User: I have an antibody Fv modelled against a toxin from Pseudomonadota. How does the starting design sit?

Target: MKGYVLSKAAVADLDDIWDYTFDNWGQEQADRYVNDIRKACEALGLGQRSGRPIDDIWPGLFKLAINSHFLFYRALEDGRAGIVRILHKRMNVEARLGDTPLH

Starting Fv: VH: EVQLVESGGGLVQPGGSLRLSCAASGFDDDRYFMHWVRQAPGKGLEWVASIKLNRDRTYYADSVKGRFTISADTSKNTAYLQMNSLRAEDTAVYYCARGTYTLGSTSRMYFQYWGQGTLVTVSS VL: DIQMTQSPSSLSASVGDRVTITCRASQSVGNNLAWYQQKPGKAPKLLIYSASSLQSGVPSRFSGSRSGTDFTLTISSLQPEDFATYYCQQYRVVPFTFGQGTKVEIK

Predicted complex (target, then binder):
Amino acid sequence: MKGYVLSKAAVADLDDIWDYTFDNWGQEQADRYVNDIRKACEALGLGQRSGRPIDDIWPGLFKLAINSHFLFYRALEDGRAGIVRILHKRMNVEARLGDTPLH
Amino acid sequence: EVQLVESGGGLVQPGGSLRLSCAASGFDDDRYFMHWVRQAPGKGLEWVASIKLNRDRTYYADSVKGRFTISADTSKNTAYLQMNSLRAEDTAVYYCARGTYTLGSTSRMYFQYWGQGTLVTVSS
Amino acid sequence: DIQMTQSPSSLSASVGDRVTITCRASQSVGNNLAWYQQKPGKAPKLLIYSASSLQSGVPSRFSGSRSGTDFTLTISSLQPEDFATYYCQQYRVVPFTFGQGTKVEIK
């Protein structure tokens, strides 16, 4: 059992998601939506879910759909799932991933 | 032991300005909201403003929009309420309050921690 | 805006009494409701969050419940330190709104 870790960019993505959801639908929806994303991250870390490889675009990266978003992640050397970004399905994914510092 | 300490209250004439401060100590959470809540003498509680410090997002009650500004200096662990164009109905004890949260858990927009308040009196 | 209506506005009770205070939201707030206790000259203190969750350090004689848009704070056996004013507050949406308060007095 290895778990997961969020990049700084993925943490900022979660903050954006919470803020947007709160402003439009209130705290209960914002908490629920972010909790759904957290549970998907936990399931990736436990090996209970897996994403689709996108090696043809970004070598070593995987994509998992959750609600209206994609989780982009890679397997880390210590066995954890490294969550790189959490992007809305309608965003320009190539532009957003291309600007992401990988830590 | 966590602590919130308000300061900056006092007597001011209508149309005047005051700046309230809320100094926080003993907190180790890096995700939190700061709130201002006021209570007019003999009256109930009224939410005034909130700030989400990691995002610098602000929220205001309609009664104070355009007159009050909430801000924060995270290097000093201090939140502020700049109050302009003060009116007699702004007379109250002003409390600061704080809620904390982690991403992926129940948000703490409820007011978990409170200061002891600072009195603002707006009178001719 | 969501209005919170508390009842009663005041009540008199004796030590050992079961006390019930109600709060009704004008619209659904889900479970995003908190209860606060305030004693004269003091800041409010959080008792209950998420409608029914007891804040750490609050005695178990305090409990909260929800039925739709109606919320209840119950003190199962009133103690001398429980004479205070109690407020409900919704935190689902801005503006965050409080009930008018319920003063619990010695009979």

Expert: Numbering runs sequentially along each chain. The Fv covers a largely helical, acidic surface. VH Arg31, Lys52, Arg55 and Arg57 form salt bridges across the target's Asp15, Asp16, Asp19 and Asp23. VH Phe33, Tyr59 and Met109, with VL Val94 and Phe96, surround the target's Trp18 and Phe22, while VL Tyr91 and Arg92 meet its Gln27.

Each effect comes from rating a predicted interface, so structures and outcomes alike are computed, not measured. Every design is compared with the template, the best one so far.

User: What does VH Arg31Thr/Tyr59Phe do?

Expert: Arg31 pairs with the target's Asp15, while Tyr59 rests on its Phe22 and hydrogen-bonds to Asp23. The design underperforms in silico, with no reliable pose. Both swaps remove a polar partner for an aspartate, and either could be responsible.

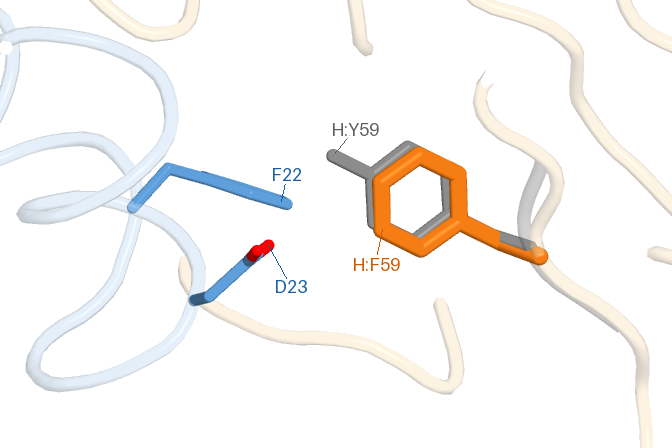
VH Tyr59Phe, overlaid on the template's pose near Phe22 and Asp23, with the old side chain gray, the new one orange and target residues blue. In every panel, a dashed line is a polar contact in that particular model; the discussion ignores those that don't recur across predictions.

User: And VH Arg57Ser/Tyr59His?

Expert: Arg57 bridges the target's Asp19 and Asp23, beside Tyr59's contacts with Phe22 and Asp23. Predicted affinity decreases, and the Fv's placement is uncertain. Shortening both side chains may leave Asp23 without a partner.

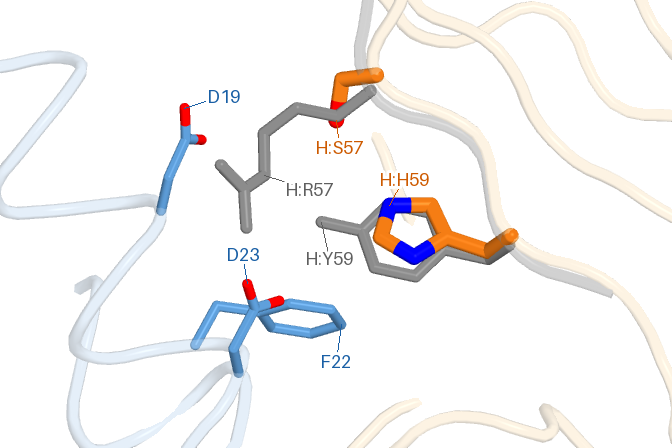
VH Arg57Ser/Tyr59His, overlaid on the template's pose near target Asp19, Phe22 and Asp23.

User: What about VH Ser107Tyr?

Expert: Ser107, in CDR-H3, touches the target's Trp18 and Gln27 and makes a backbone hydrogen bond to Asp31. The modelled interface improves, and this becomes the template. Tyr107 lies against Trp18 and Asp15, hydrogen-bonds to Asp15 and makes a backbone bond to Gln27. VL Arg92 also gains a bond to the target's Trp25 backbone. A ring tipped with a hydroxyl probably suits this mixed aromatic and acidic patch.

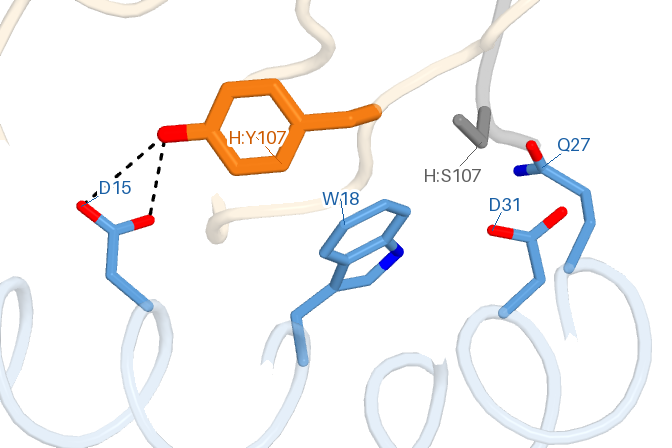
VH Ser107Tyr with target Asp15, Trp18, Gln27 and Asp31.

User: How does VH Arg31Leu/Arg57Glu fare?

Expert: These arginines pair with the target's Asp15 and Asp23 respectively, and Arg57 also touches Asp19. Predicted affinity decreases sharply, and no dependable pose emerges. Two positive charges disappear and a negative one arrives beside aspartates, so repulsion is a plausible cause.

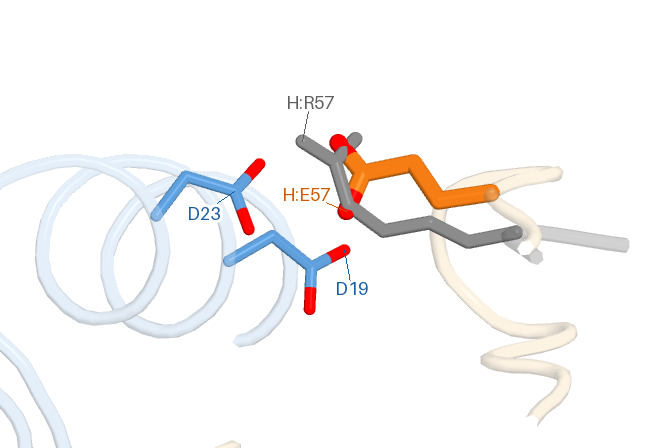
VH Arg57Glu, overlaid on the template's pose near target Asp19 and Asp23.

User: What happens with VH Phe33Arg/Arg108Met?

Expert: Phe33 sits against the target's Trp18, and Arg108 forms a salt bridge with its Asp31. The modelled interface deteriorates severely, leaving the new contacts uncertain. Charge replaces an aromatic contact while a charge pair is removed elsewhere, and the two effects cannot be separated.

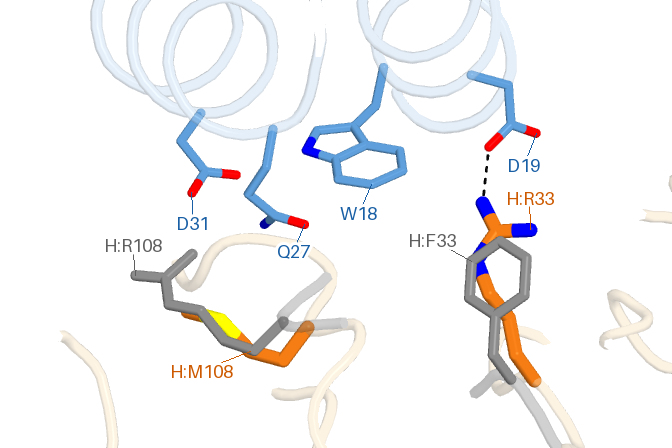
VH Phe33Arg/Arg108Met with target Trp18, Asp19, Gln27 and Asp31.

User: And VL Phe96Asn?

Expert: Phe96, in CDR-L3, leans on the target's Phe22. This single swap underperforms in silico by a wide margin, without a trustworthy pose. A small polar amide probably cannot replace the ring's nonpolar cover over Phe22.

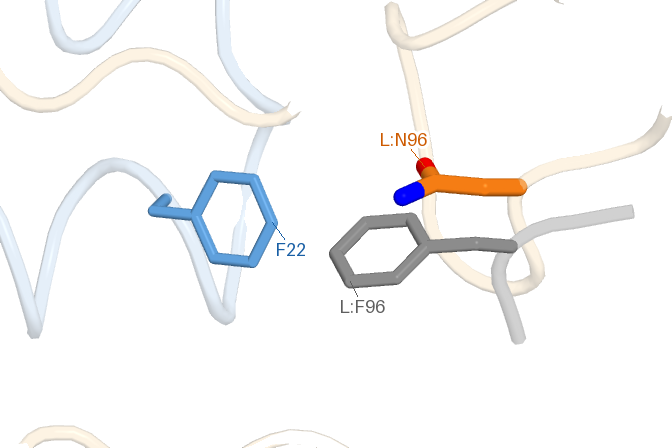
VL Phe96Asn with target Phe22.

User: What about VH Arg108His with VL Asn32His?

Expert: Arg108 pairs with the target's Asp31, and Asn32 touches its Gln27. Predicted affinity decreases. His32 still meets Gln27, but His108 only grazes that residue, and VL Arg92 loses its bond to Trp25. The missing Asp31 salt bridge is a reasonable suspect, though neither swap is tested alone.

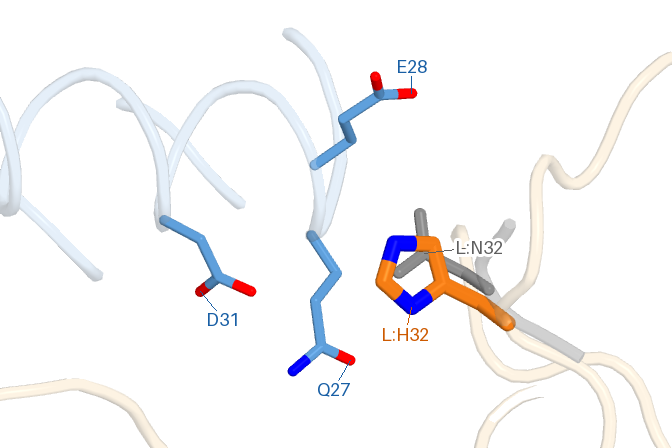
VL Asn32His with target Gln27, Glu28 and Asp31.

User: How about VH Phe33Tyr with VL Phe96Arg?

Expert: These phenylalanines contact the target's Trp18 and Phe22 respectively. The modelled interface deteriorates greatly, and the pose is unresolved. Losing the ring at VL 96 could be enough, as with asparagine, so this says little about Tyr33.

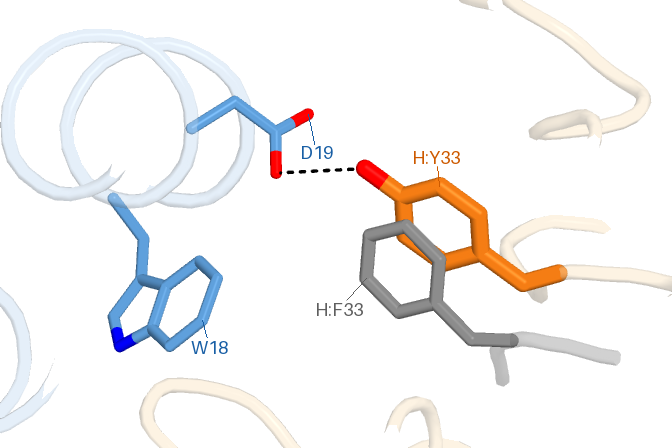
VH Phe33Tyr with target Trp18 and Asp19.

User: What does VH Arg31Phe do?

Expert: It removes Arg31's salt bridge to the target's Asp15. Predicted affinity is essentially unchanged, and the template stays. Phe31 finds no stable contact, VH Lys52 gains contact with Asp19, and VL Arg92 loses its Trp25 bond. The bridge looks dispensable here, which shifts suspicion toward the accompanying swaps, Tyr59Phe and Arg57Glu, in the earlier Arg31 designs.

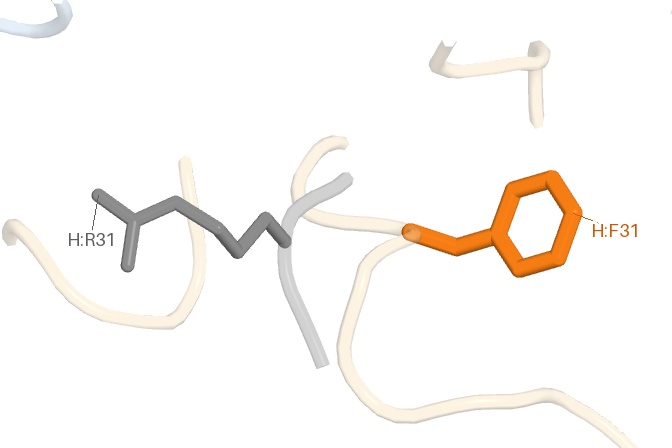
VH Arg31Phe, with the template overlaid on the new pose and no target residue near enough to draw.

User: And VH Ser105Gly with VL Arg92Gln?

Expert: Ser105 just brushes the target's Val34, while Arg92 hydrogen-bonds to the backbone of its Trp25 and Gln27. The design strongly outperforms the template in silico and replaces it. Gln92 bonds to the backbone of Trp25, Gln27 and Glu28 and nestles against Gly26. Gly105 lightly touches Leu14, Trp18 and Val34, and VH Lys52 loses its Asp15 bridge. An amide, able to donate and accept hydrogen bonds, may fit this turn well, but glycine may also help CDR-H3 settle, so the credit belongs to the pair.

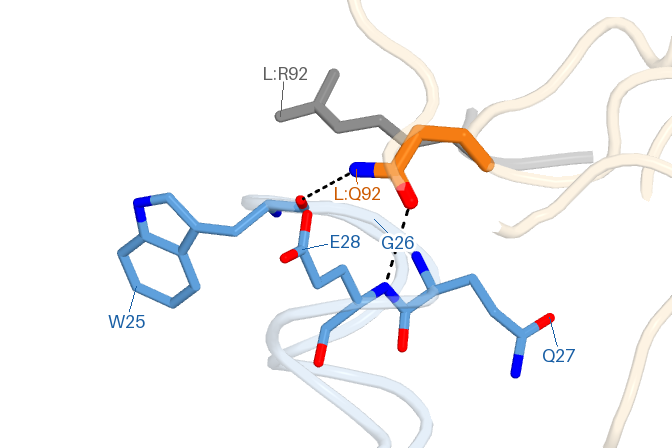
VL Arg92Gln with target Trp25, Gly26, Gln27 and Glu28.

User: What about VL Asn31Ser?

Expert: Asn31 has no consistent contact with the target. The design performs about the same in silico and is not kept. Ser31 makes no lasting contact either, which probably explains the indifference.

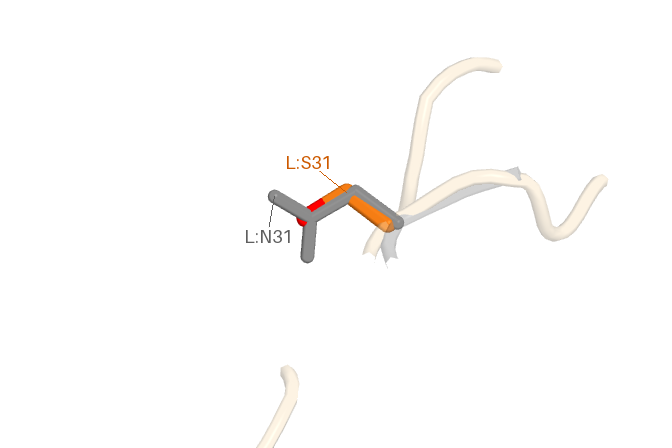
VL Asn31Ser, with no target residue near enough to draw.

User: How does VH Leu103Lys/Tyr107Asn compare?

Expert: In this template Leu103 has no persistent target contact, while Tyr107 engages the target's Asp15, Trp18 and Gln27. The modelled interface holds level, so the template stands. Lys103 also stays unengaged. Asn107 keeps the Trp18 and Gln27 contacts and hydrogen-bonds to Asp19. VH Lys52 regains Asp15 and VH Thr106 meets Trp18 and Val34, while VH Phe33 and VL Gln92 lose contacts. These shifts may offset one another, suggesting that position 107 need not be aromatic.

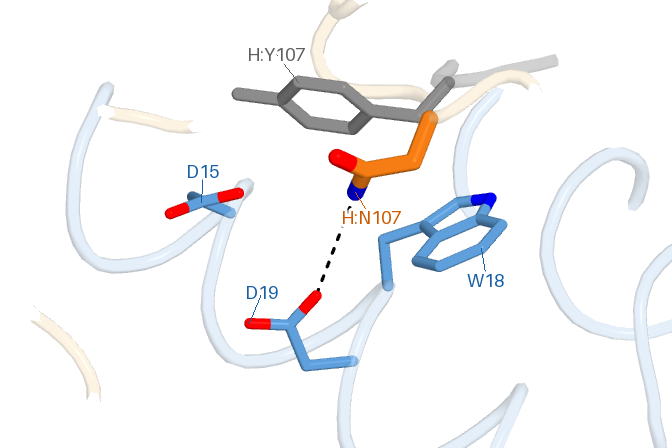
VH Tyr107Asn with target Asp15, Trp18 and Asp19.

User: And VH Arg57Tyr/Met109Trp?

Expert: Arg57 bridges the target's Asp19 and Asp23. Met109 lies against its Trp18 and Phe22, with a backbone bond to Gln27. Predicted affinity decreases steeply. Tyr57 still touches both aspartates and hydrogen-bonds to Asp23, and Trp109 meets the same three residues as methionine. However, VH Phe33 loses Trp18 and VL Gln92 loses a bond to Gln27. Lost charge or added bulk could be responsible, though the contacts do not fully explain so large a drop.

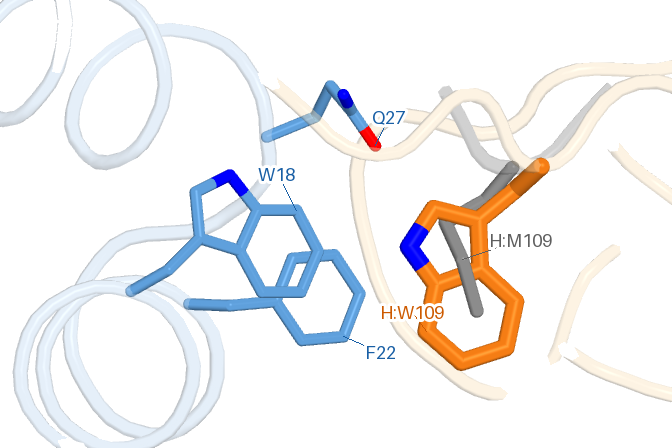
VH Met109Trp with target Trp18, Phe22 and Gln27.

User: What about VH Arg57Lys with VL Asn32Ser?

Expert: Arg57 pairs with the target's Asp19 and Asp23, and Asn32 rests against its Gln27. Predicted affinity increases, making this the new template. Lys57 still touches Asp19 but bridges only Asp23. Ser32 keeps Gln27 and adds side-chain and backbone hydrogen bonds to Glu28, which VL Asn31 and Gln92 also engage in new ways. The smaller serine may let CDR-L1 approach Glu28 while lysine preserves the charge, although neither swap is isolated.

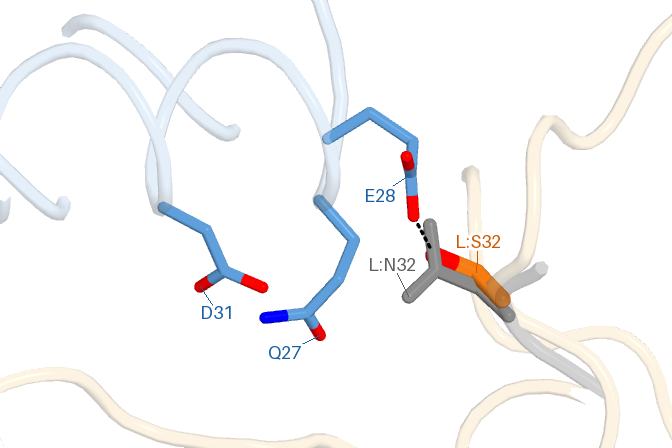
VL Asn32Ser with target Gln27, Glu28 and Asp31.

User: What does VH Arg55Ser/Gly104Phe do?

Expert: Arg55 forms a salt bridge with the target's Asp16, and Gly104 skims its Val34 and Arg38. Predicted affinity stays about level, and neither swap is kept. Ser55 loses touch with the target, while Phe104 reaches a mostly hydrophobic patch of Tyr4, Leu6, Leu14, Val34, Ile37, Arg38 and Cys41. A gain and a loss might cancel, or both might matter little.

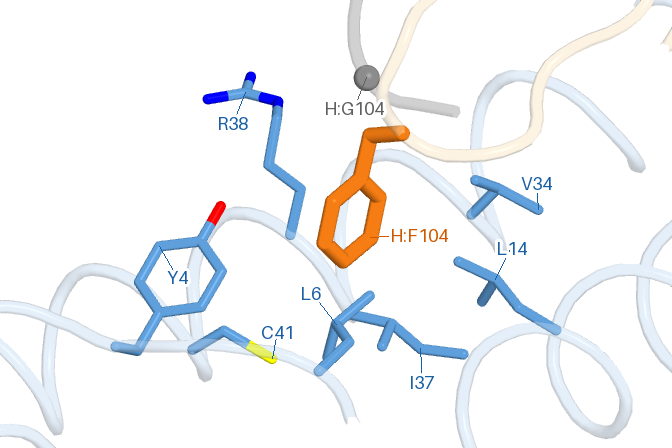
VH Gly104Phe with target Tyr4, Leu6, Leu14, Val34, Ile37, Arg38 and Cys41.

User: And VH Tyr107Glu?

Expert: Tyr107 hydrogen-bonds to the target's Asp15, covers Trp18 and makes a backbone bond to Gln27. The design underperforms in silico. Glu107 keeps Trp18 and Gln27 but loses Asp15, and VL Ser32 and Gln92 give up contacts with Glu28. Since neutral asparagine appears tolerated, the likely problem is negative charge near Asp15 and Asp19.

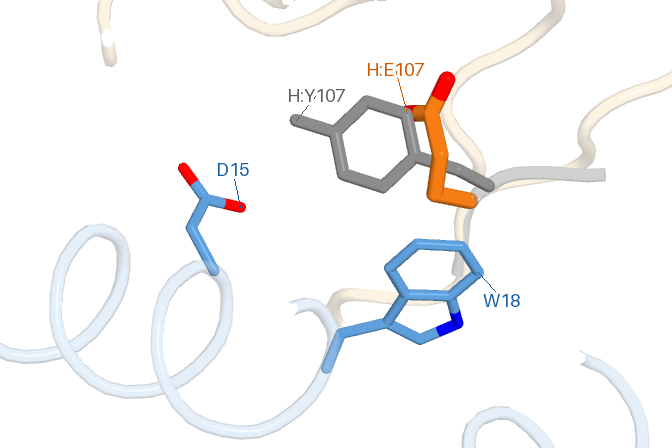
VH Tyr107Glu with target Asp15 and Trp18.

User: What about VH Gly104Phe by itself?

Expert: Gly104 only grazes the target's Val34 and Arg38. The design is on a par with the template in silico and is not adopted. Phe104 covers the same hydrophobic patch as before, and the contacts do not explain why that brings no benefit. The result also implies that losing Arg55's bridge costs little, at least alongside Phe104.

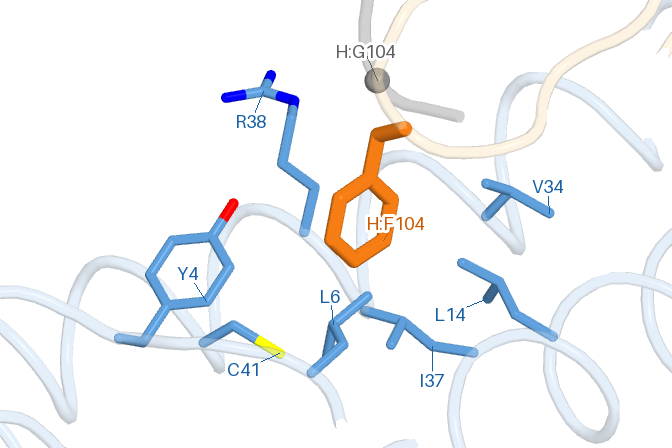
VH Gly104Phe with the target patch that includes Leu14, Val34, Ile37 and Arg38.

User: How does VH Phe33Glu fare?

Expert: Phe33 rests on the target's Trp18. The modelled interface deteriorates. Glu33 makes no stable target contact, and VL Ser32 loses its backbone bond to Glu28, although VH Lys52 now touches Trp18 and VH Arg55 bridges Asp19. A carboxylate is probably a poor neighbour for a tryptophan flanked by aspartates.

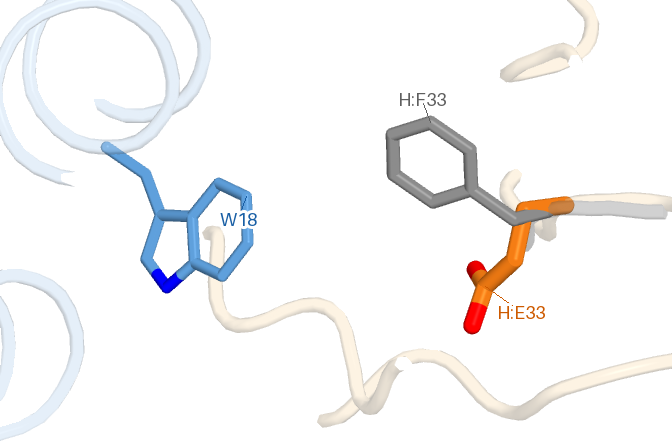
VH Phe33Glu with target Trp18.

User: Which design is best overall, and what does this target want?

Expert: The best is the current template, carrying VH Arg57Lys/Ser105Gly/Tyr107 in place of Ser107, together with VL Asn32Ser/Arg92Gln. It far outperforms the starting design in silico, although its predicted interface is only moderately confident.

Final Fv: VH: EVQLVESGGGLVQPGGSLRLSCAASGFDDDRYFMHWVRQAPGKGLEWVASIKLNRDKTYYADSVKGRFTISADTSKNTAYLQMNSLRAEDTAVYYCARGTYTLGGTYRMYFQYWGQGTLVTVSS VL: DIQMTQSPSSLSASVGDRVTITCRASQSVGNSLAWYQQKPGKAPKLLIYSASSLQSGVPSRFSGSRSGTDFTLTISSLQPEDFATYYCQQYQVVPFTFGQGTKVEIK

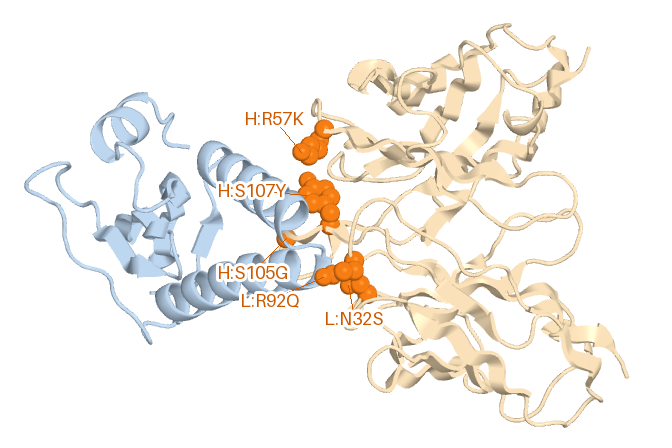
The whole final complex, with the target pale blue, the binder pale orange and side chains that differ from the start as orange spheres.

The predictions favor nonpolar cover over the target's Trp18 and Phe22. Single swaps support phenylalanine at VL 96 and VH 33, and methionine at VH 109 touches both target rings. At VH 107 they favor tyrosine, with asparagine apparently tolerated.

Along the acidic surface, they favor lysine or arginine at VH 57 and tyrosine at VH 59 facing Asp23, plus arginine at VH 108 facing Asp31, though that evidence comes from paired swaps. The salt bridges from VH 31 and 55 seem more expendable.

Around the target's Trp25 to Glu28 turn, they favor neutral hydrogen-bonding side chains, glutamine at VL 92 and serine at VL 32. These arrive alongside VH Gly105 and Lys57 respectively, so their separate contributions are unknown.

The modelled results argue against acidic residues at VH 33, 57 or 107, against polar or charged replacements for VL Phe96, and against combining bulky aromatics at VH 57 and 109. Extra hydrophobic contact from VH 104 brings no predicted gain.